# A minibinder against an acorn worm fatty acid-binding protein

The target is a liver-like fatty acid-binding protein from Enteropneusta: MAGCDTADLVGKWELVRHENSEALFAAIGVPEELRQKMAAIKNTMDIQEQDGDWVITETTFPGQPDRVQKFRLGQEEELPTLFGKRKCIVTLEGGKLMNRSANPEEPIEFVGCREVINGELVVKAILPKKDVVGTAYYAKIG

The starting binder has 63 residues: MRIELAKRVARFFKTSGVEPNAKNVKEQVHKAGLSLDEIKEVVKRLFPLLDESQVNVFAEEVH

Folding the sequences together gives this model.
Amino acid sequence: MAGCDTADLVGKWELVRHENSEALFAAIGVPEELRQKMAAIKNTMDIQEQDGDWVITETTFPGQPDRVQKFRLGQEEELPTLFGKRKCIVTLEGGKLMNRSANPEEPIEFVGCREVINGELVVKAILPKKDVVGTAYYAKIG
Amino acid sequence: MRIELAKRVARFFKTSGVEPNAKNVKEQVHKAGLSLDEIKEVVKRLFPLLDESQVNVFAEEVH
């Protein structure tokens, strides 16, 4: 009975609110002025999967390129993340799409989690060594 | 691009204890007469965890 959880993730999603994003970005040294601009963005996230190939496309700032992640589960990939371009491994764990930094030499260890709860896409960015979690909630738009 | 000049500006913040907020970064990049591309290089060195869009937006703010 596996497989239905991946279909829940696929689609187009629009940010509706977030929690603790300020603390998350402050913890990694994002300048306050930039954090204010980031807090005002209503980005979209497009999650697609075909034959094991995942593509996640996020809008960023007006007039700036999208952040595009392309990966296969279990494979180490260098991906553009919210914390810059990082080596990570993405896995699917009980309906959760988990993204973990793979490089112990990285300036900061992170964990990302995407899951659908009651029809909302819940995206968490976790900094275990700083004890900080930021959460973003998305509504499906297609 | 004058990459060595961008490196010197970034090093100033790393060695001086001056906070690299928008005001202070703007002062230093203007004092050094840096182009937008050179300012992006400074920003990347000051804030290595920023993605491309964040670098561009901050660089434009202090330009």

The site combines a largely hydrophobic stretch of target helix and loop (I28 to M38, with charges at E33 and K37), loop residues T60 to P65 and T81 to G84, and R67 on a strand. The binder meets it mainly with a loop, F47 to D51, and the following helix 4, while A22 on helix 2 touches target E33.

All structures and outcomes here are computed from models of the interface, not measured. Each variant is built on the current lead and compared with it, beginning with the starting binder.

## The binder's loop and its neighbors

After L50->R and E61->K, the binder is predicted to show a large loss in affinity. Binder L50 lies against target V30 and L34, while E61 grazes target E33 and K37. The variant cannot be placed reliably, so its contacts are unknown. A charge on a hydrophobic patch and a lysine near target K37 are both plausible liabilities.

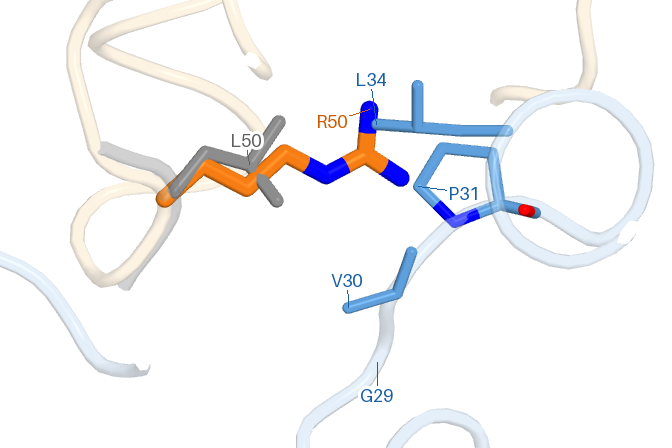
L50->R, overlaid on the earlier pose near target V30, P31 and L34, with the old side chain gray, the new one orange and target residues blue. Dashes in these pictures mark polar contacts in a single prediction; the text counts only contacts that most of the models share.

Combining L49->R with D51->S renders the binder less potent in the model. Binder L49 rests on target I28, P107 and I108 and makes a backbone hydrogen bond with G84. Arginine keeps only I108 of these and pairs with target E106, but also approaches the like charge of R86. Serine gives up D51's salt bridge to target R67. The new ion pair apparently does not cover these costs.

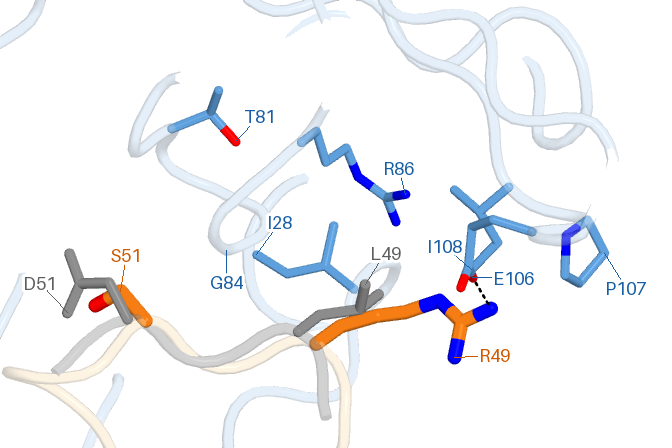
L49->R and D51->S near target I28, G84, R86, E106 and I108.

Taken together, A22->K and F47->N appear to strongly disfavor predicted binding. K22 still touches target E33 but lacks the hydrogen bond involving the backbone, and N47 hardly reaches target P31, which F47 covers. Aromatic rings sit well against proline, so that loss may matter, though the pair cannot be separated here.

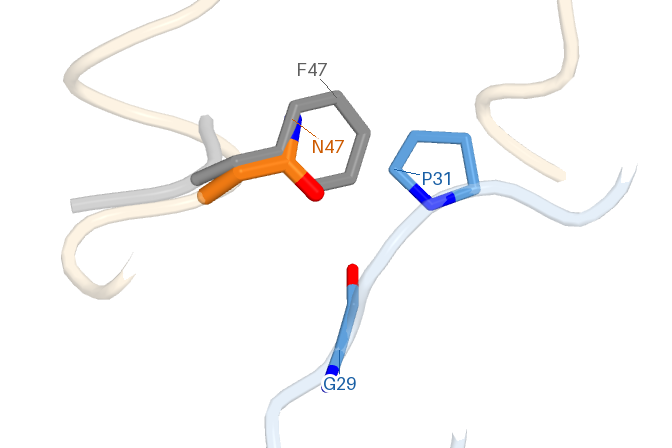
F47->N beside target G29 and P31.

The changes L50->M and S53->G seem to do little to modelled affinity. Methionine keeps target L34 and trades V30 for P31, remaining a hydrophobic partner for the patch. Glycine loses serine's packing against target T60 and Q64, while neighboring binder E52 picks up P65. The starting binder remains the current lead.

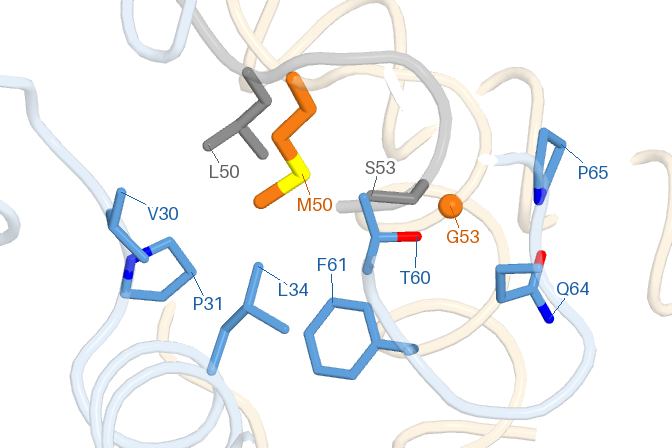
L50->M and S53->G among target V30, P31, L34, T60 and Q64.

Within the binder, L49->I and L50->V decrease predicted affinity. I49 holds no lasting contact, and V50 leaves target V30 and L34 to merely brush G84. Both new residues branch close to the backbone, which may distort the loop: hydrophobicity alone does not seem enough.

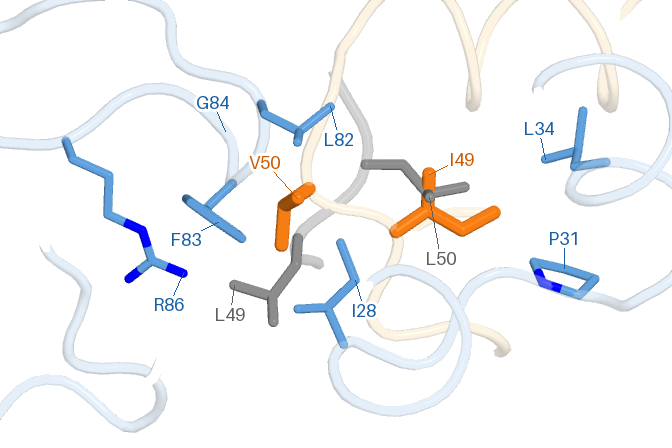
L49->I and L50->V near target I28, L34, F83 and G84.

With F47->D and Q54->R, expected affinity falls sharply. Binder F47 lies on target P31, and Q54, in helix 4, on L34 and M38. No dependable pose emerges for the variant, but both changes bring charge to nonpolar surfaces, where shedding water is probably costly.

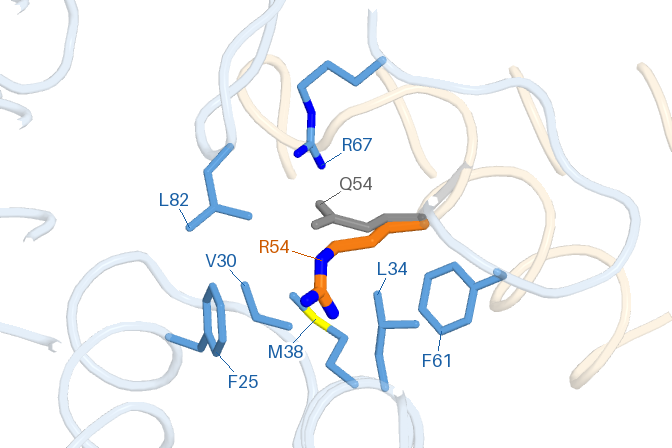
Q54->R, overlaid on the earlier pose, near target L34, M38, F61 and R67.

After L49->F and S53->A, the binder is predicted to gain affinity. The ring at 49 keeps target I28 and exchanges P107, I108 and the G84 hydrogen bond for G29, V30 and F83, while binder L50 lets go of V30. Alanine keeps serine's contacts with target T60 and Q64. The ring may fill the hydrophobic surface better, but alanine also favors helix, and either could contribute. This variant becomes the current lead.

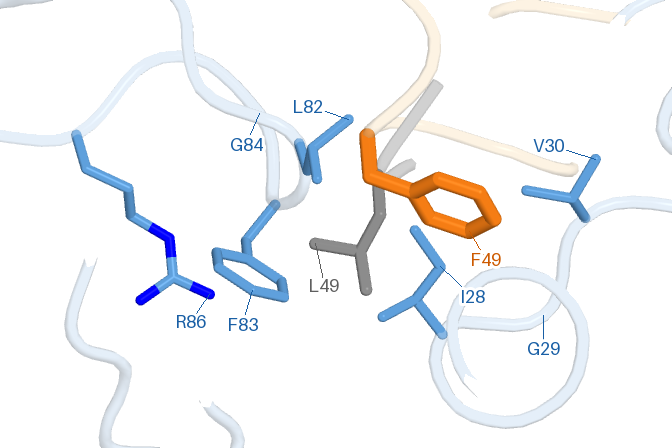
L49->F beside target I28, G29, V30 and F83.

Pairing F49->Q with Q54->F renders the binder less potent in the prediction. Glutamine replaces the ring's packing with hydrogen bonds to the target backbone at I28 and G29, and the G84 backbone bond returns. F54 extends from target L34 and M38 to V30, F61 and L82. More contacts need not mean better binding, perhaps because hydrogen bonds largely replace ones already made with water.

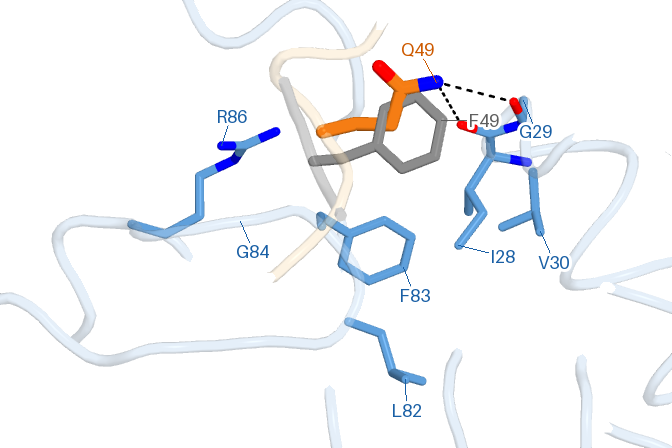
F49->Q near target I28, G29, F83 and G84.

Taken on its own, F47->N appears to strongly disfavor binding in the model. Asparagine still touches target P31, but binder F49 shifts from G29 and V30 toward I108. The ring at 47 may therefore position the loop as well as cover the proline. This change could also account for the earlier loss alongside A22->K.

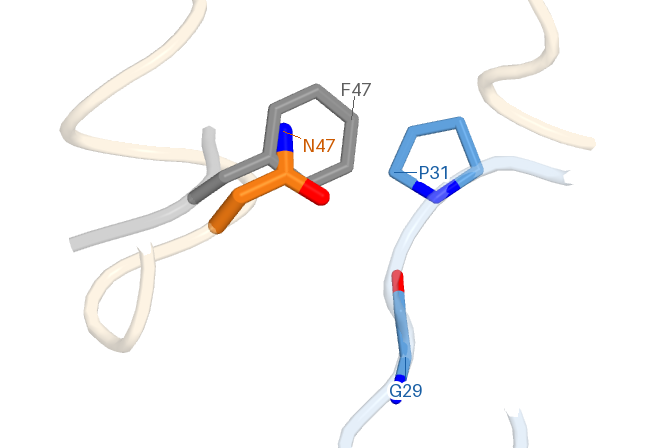
F47->N next to target G29 and P31.

## Charged and polar positions around the site

The changes D51->L and E61->Q seem to leave predicted affinity about where it is. In the current lead, binder D51 and E61 form salt bridges with target R67 and K37. Leucine instead leans on R67, and glutamine on E33 and K37. Exposed salt bridges often contribute little, which may explain the even trade. Neither change is kept.

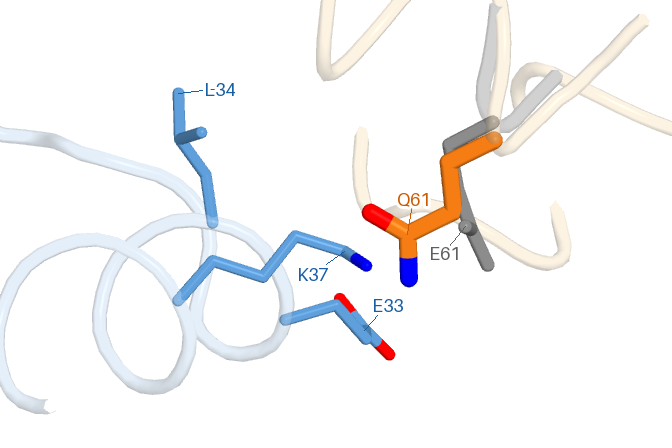
E61->Q beside target E33, L34 and K37.

Within the binder, F49->A and D51->M decrease computed affinity. Alanine regains the G84 backbone bond but retains only F83 of the ring's four target partners. Methionine exchanges the salt bridge for packing on target T60 and R67. Since the previous variant tolerates losing that bridge, the missing ring is the likelier cause.

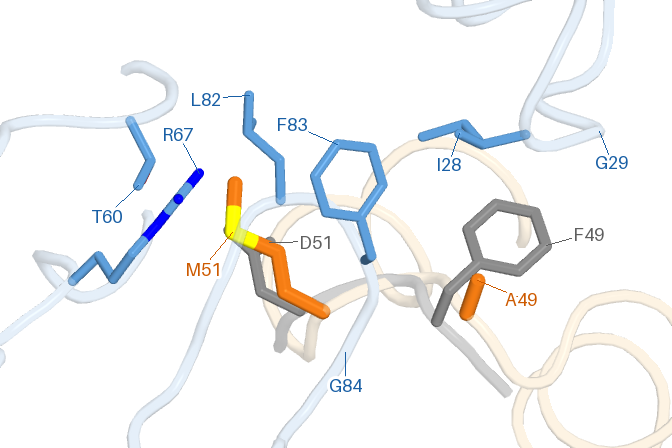
F49->A and D51->M near target I28, F83, T60 and R67.

With P20->E and N56->F, expected affinity roughly matches the current lead, which stays. Binder position 20 only skims target P31 with either residue. F56 lies against target Q64 as N56 does, but without the hydrogen bond, suggesting that this bond is replaceable.

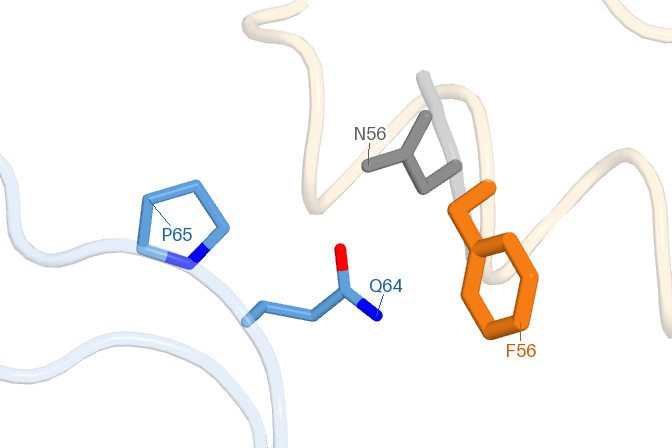
N56->F beside target Q64 and P65.

After K14->R and H63->Q, the binder is predicted to gain affinity. Neither position, one in helix 1 and one at the C-terminus, holds a lasting target contact before or after, and binder D51 loses its salt bridge to target R67. The contacts do not explain the gain. Both changes pass into the current lead.

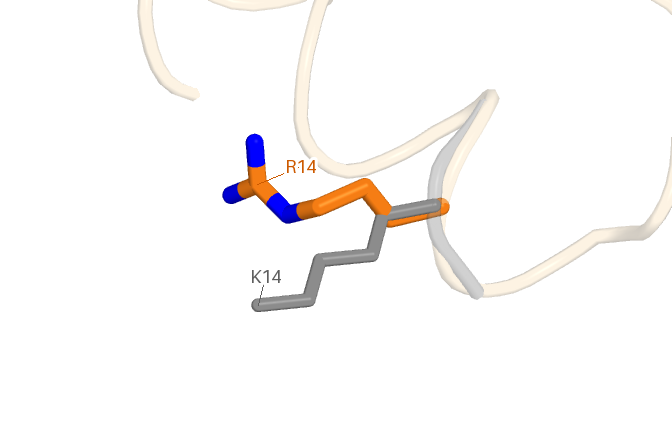
K14->R, with no target residue near enough to draw.

Combining P20->E with E60->N renders the binder neither more nor less potent in the model. Position 20 again just skims target P31. Binder E60's faint touch on target Q64 disappears, as does V57's contact there. Both changed positions seem peripheral, and neither change is kept.

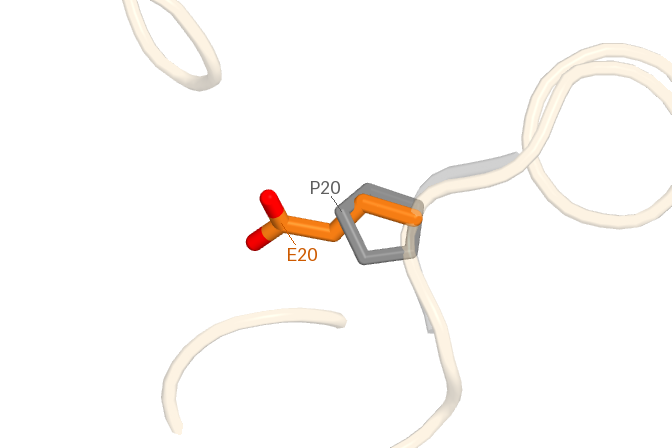
P20->E, with no target residue close enough to show.

## Helix 4 and the hydrophobic patch

Taken on its own, E61->M appears to favor predicted binding. Glutamate's salt bridge to target K37 gives way to packing against E33, L34 and K37. Methionine can lie along the nonpolar stems of the charged residues and also reach L34, which the earlier glutamine does not. That extra hydrophobic contact is a plausible source of the gain, and M61 joins the current lead.

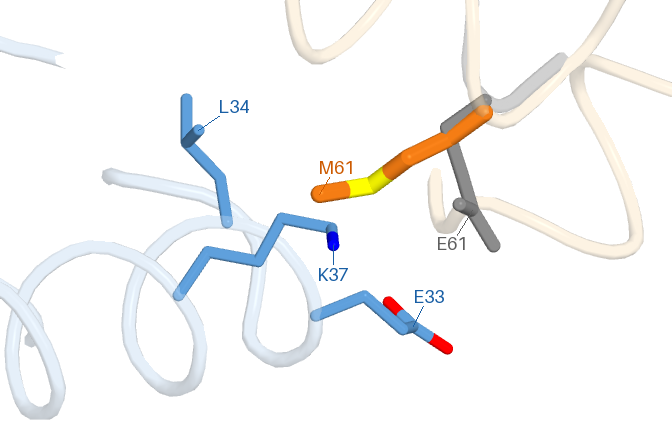
E61->M against target E33, L34 and K37.

The changes A53->I and F58->L seem to hurt modelled binding badly. Isoleucine adds target F61 and P65 to T60 and Q64, but binder E52 and N56 lose their packing on P65 and Q64, as though the extra bulk displaces the helix. L58 keeps target P31 and loses L34, and binder F49 slips off F83. Either change could be responsible.

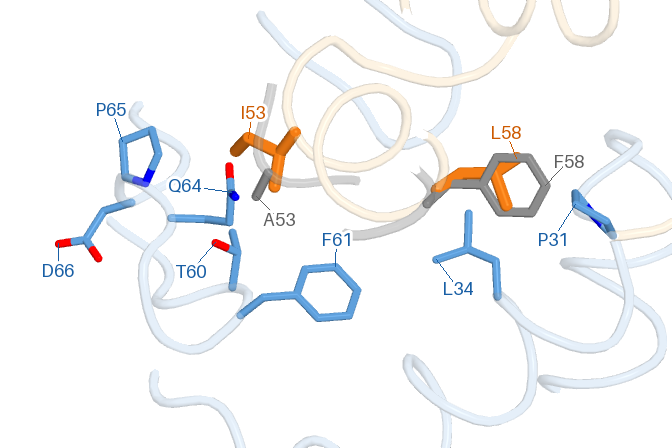
A53->I and F58->L among target P31, L34, T60, F61, Q64 and P65.

Within the binder, L50->E greatly decreases predicted affinity. Glutamate abandons target L34 and only brushes the stretch from F83 to R86. Binder F49 moves toward P31 and L34, losing I28, G29 and F83. A charge at 50 seems unable to settle on the hydrophobic patch and disturbs its neighbor, consistent with the earlier arginine variant.

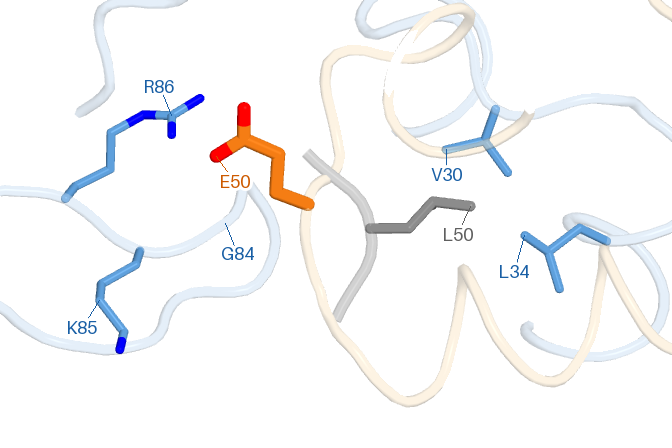
L50->E near target V30, L34, G84 and R86.

With A22->M and F49->Y, expected affinity drops steeply. Methionine touches target E33 just as alanine does. Tyrosine keeps all of phenylalanine's partners and adds target I108, hydrogen bonds to the I28 and G29 backbone, and the G84 backbone bond. These contacts do not account for the loss. Burying the hydroxyl or crowding position 22 might, but neither change is tested alone.

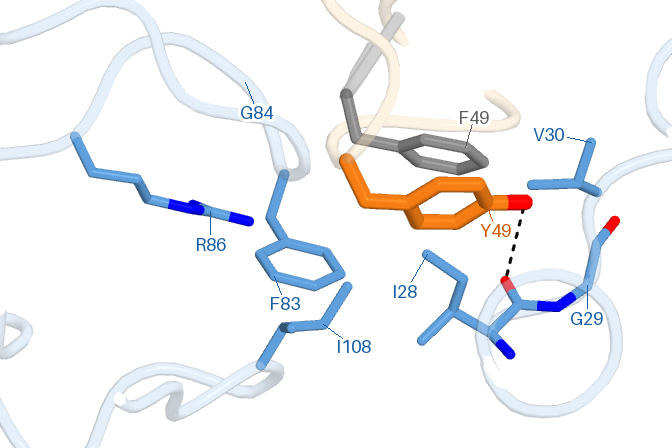
F49->Y beside target I28, G29, V30, F83 and I108.

After F49->I and A53->V, the binder is predicted to lose affinity. Isoleucine keeps target I28 and F83 and gains I108, but leaves G29 and V30. Valine trades target T60 for F61 and P65, and binder E52 and N56 again lose their packing. The repeat suggests that position 53 has little room for a branched side chain, though losing the ring may count too.

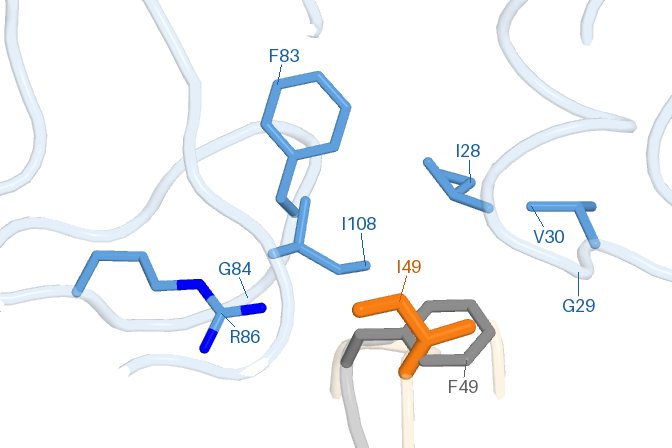
F49->I near target I28, G29, V30, F83 and I108.

## What this target wants from a binder

The best design carries K14->R, L49->F, S53->A, E61->M and H63->Q. It is predicted to bind far better than the start, with a confidently modelled interface.

Its sequence is: MRIELAKRVARFFRTSGVEPNAKNVKEQVHKAGLSLDEIKEVVKRLFPFLDEAQVNVFAEMVQ

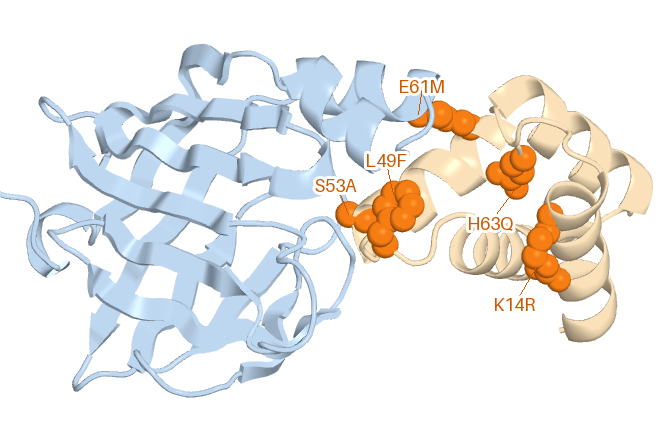
The final complex, with the target pale blue, the binder pale orange and side chains that differ from the start as orange spheres.

The predictions favor hydrophobic coverage of the target from I28 to L34. Single changes give the clearest evidence: phenylalanine at binder position 47 over target P31, leucine at 50 on L34, and methionine at 61 across E33, L34 and K37. Paired changes also point to phenylalanine at 49, against target I28, G29, V30 and F83, and a small residue at 53, beside T60 and Q64. Binder V57 and F58 complete the cover of L34, although V57 is never varied and F58 only in a pair.

The models are more forgiving at binder positions 20, 51, 56 and 60, and the salt bridges to target R67 and K37 look dispensable. R14 and Q63 come with a predicted gain that remains unexplained. The predictions argue against a polar replacement at 47 or a charge at 50 and, less certainly, against branched bulk at 53 or trading the phenylalanine at 49 for extra hydrogen bonds.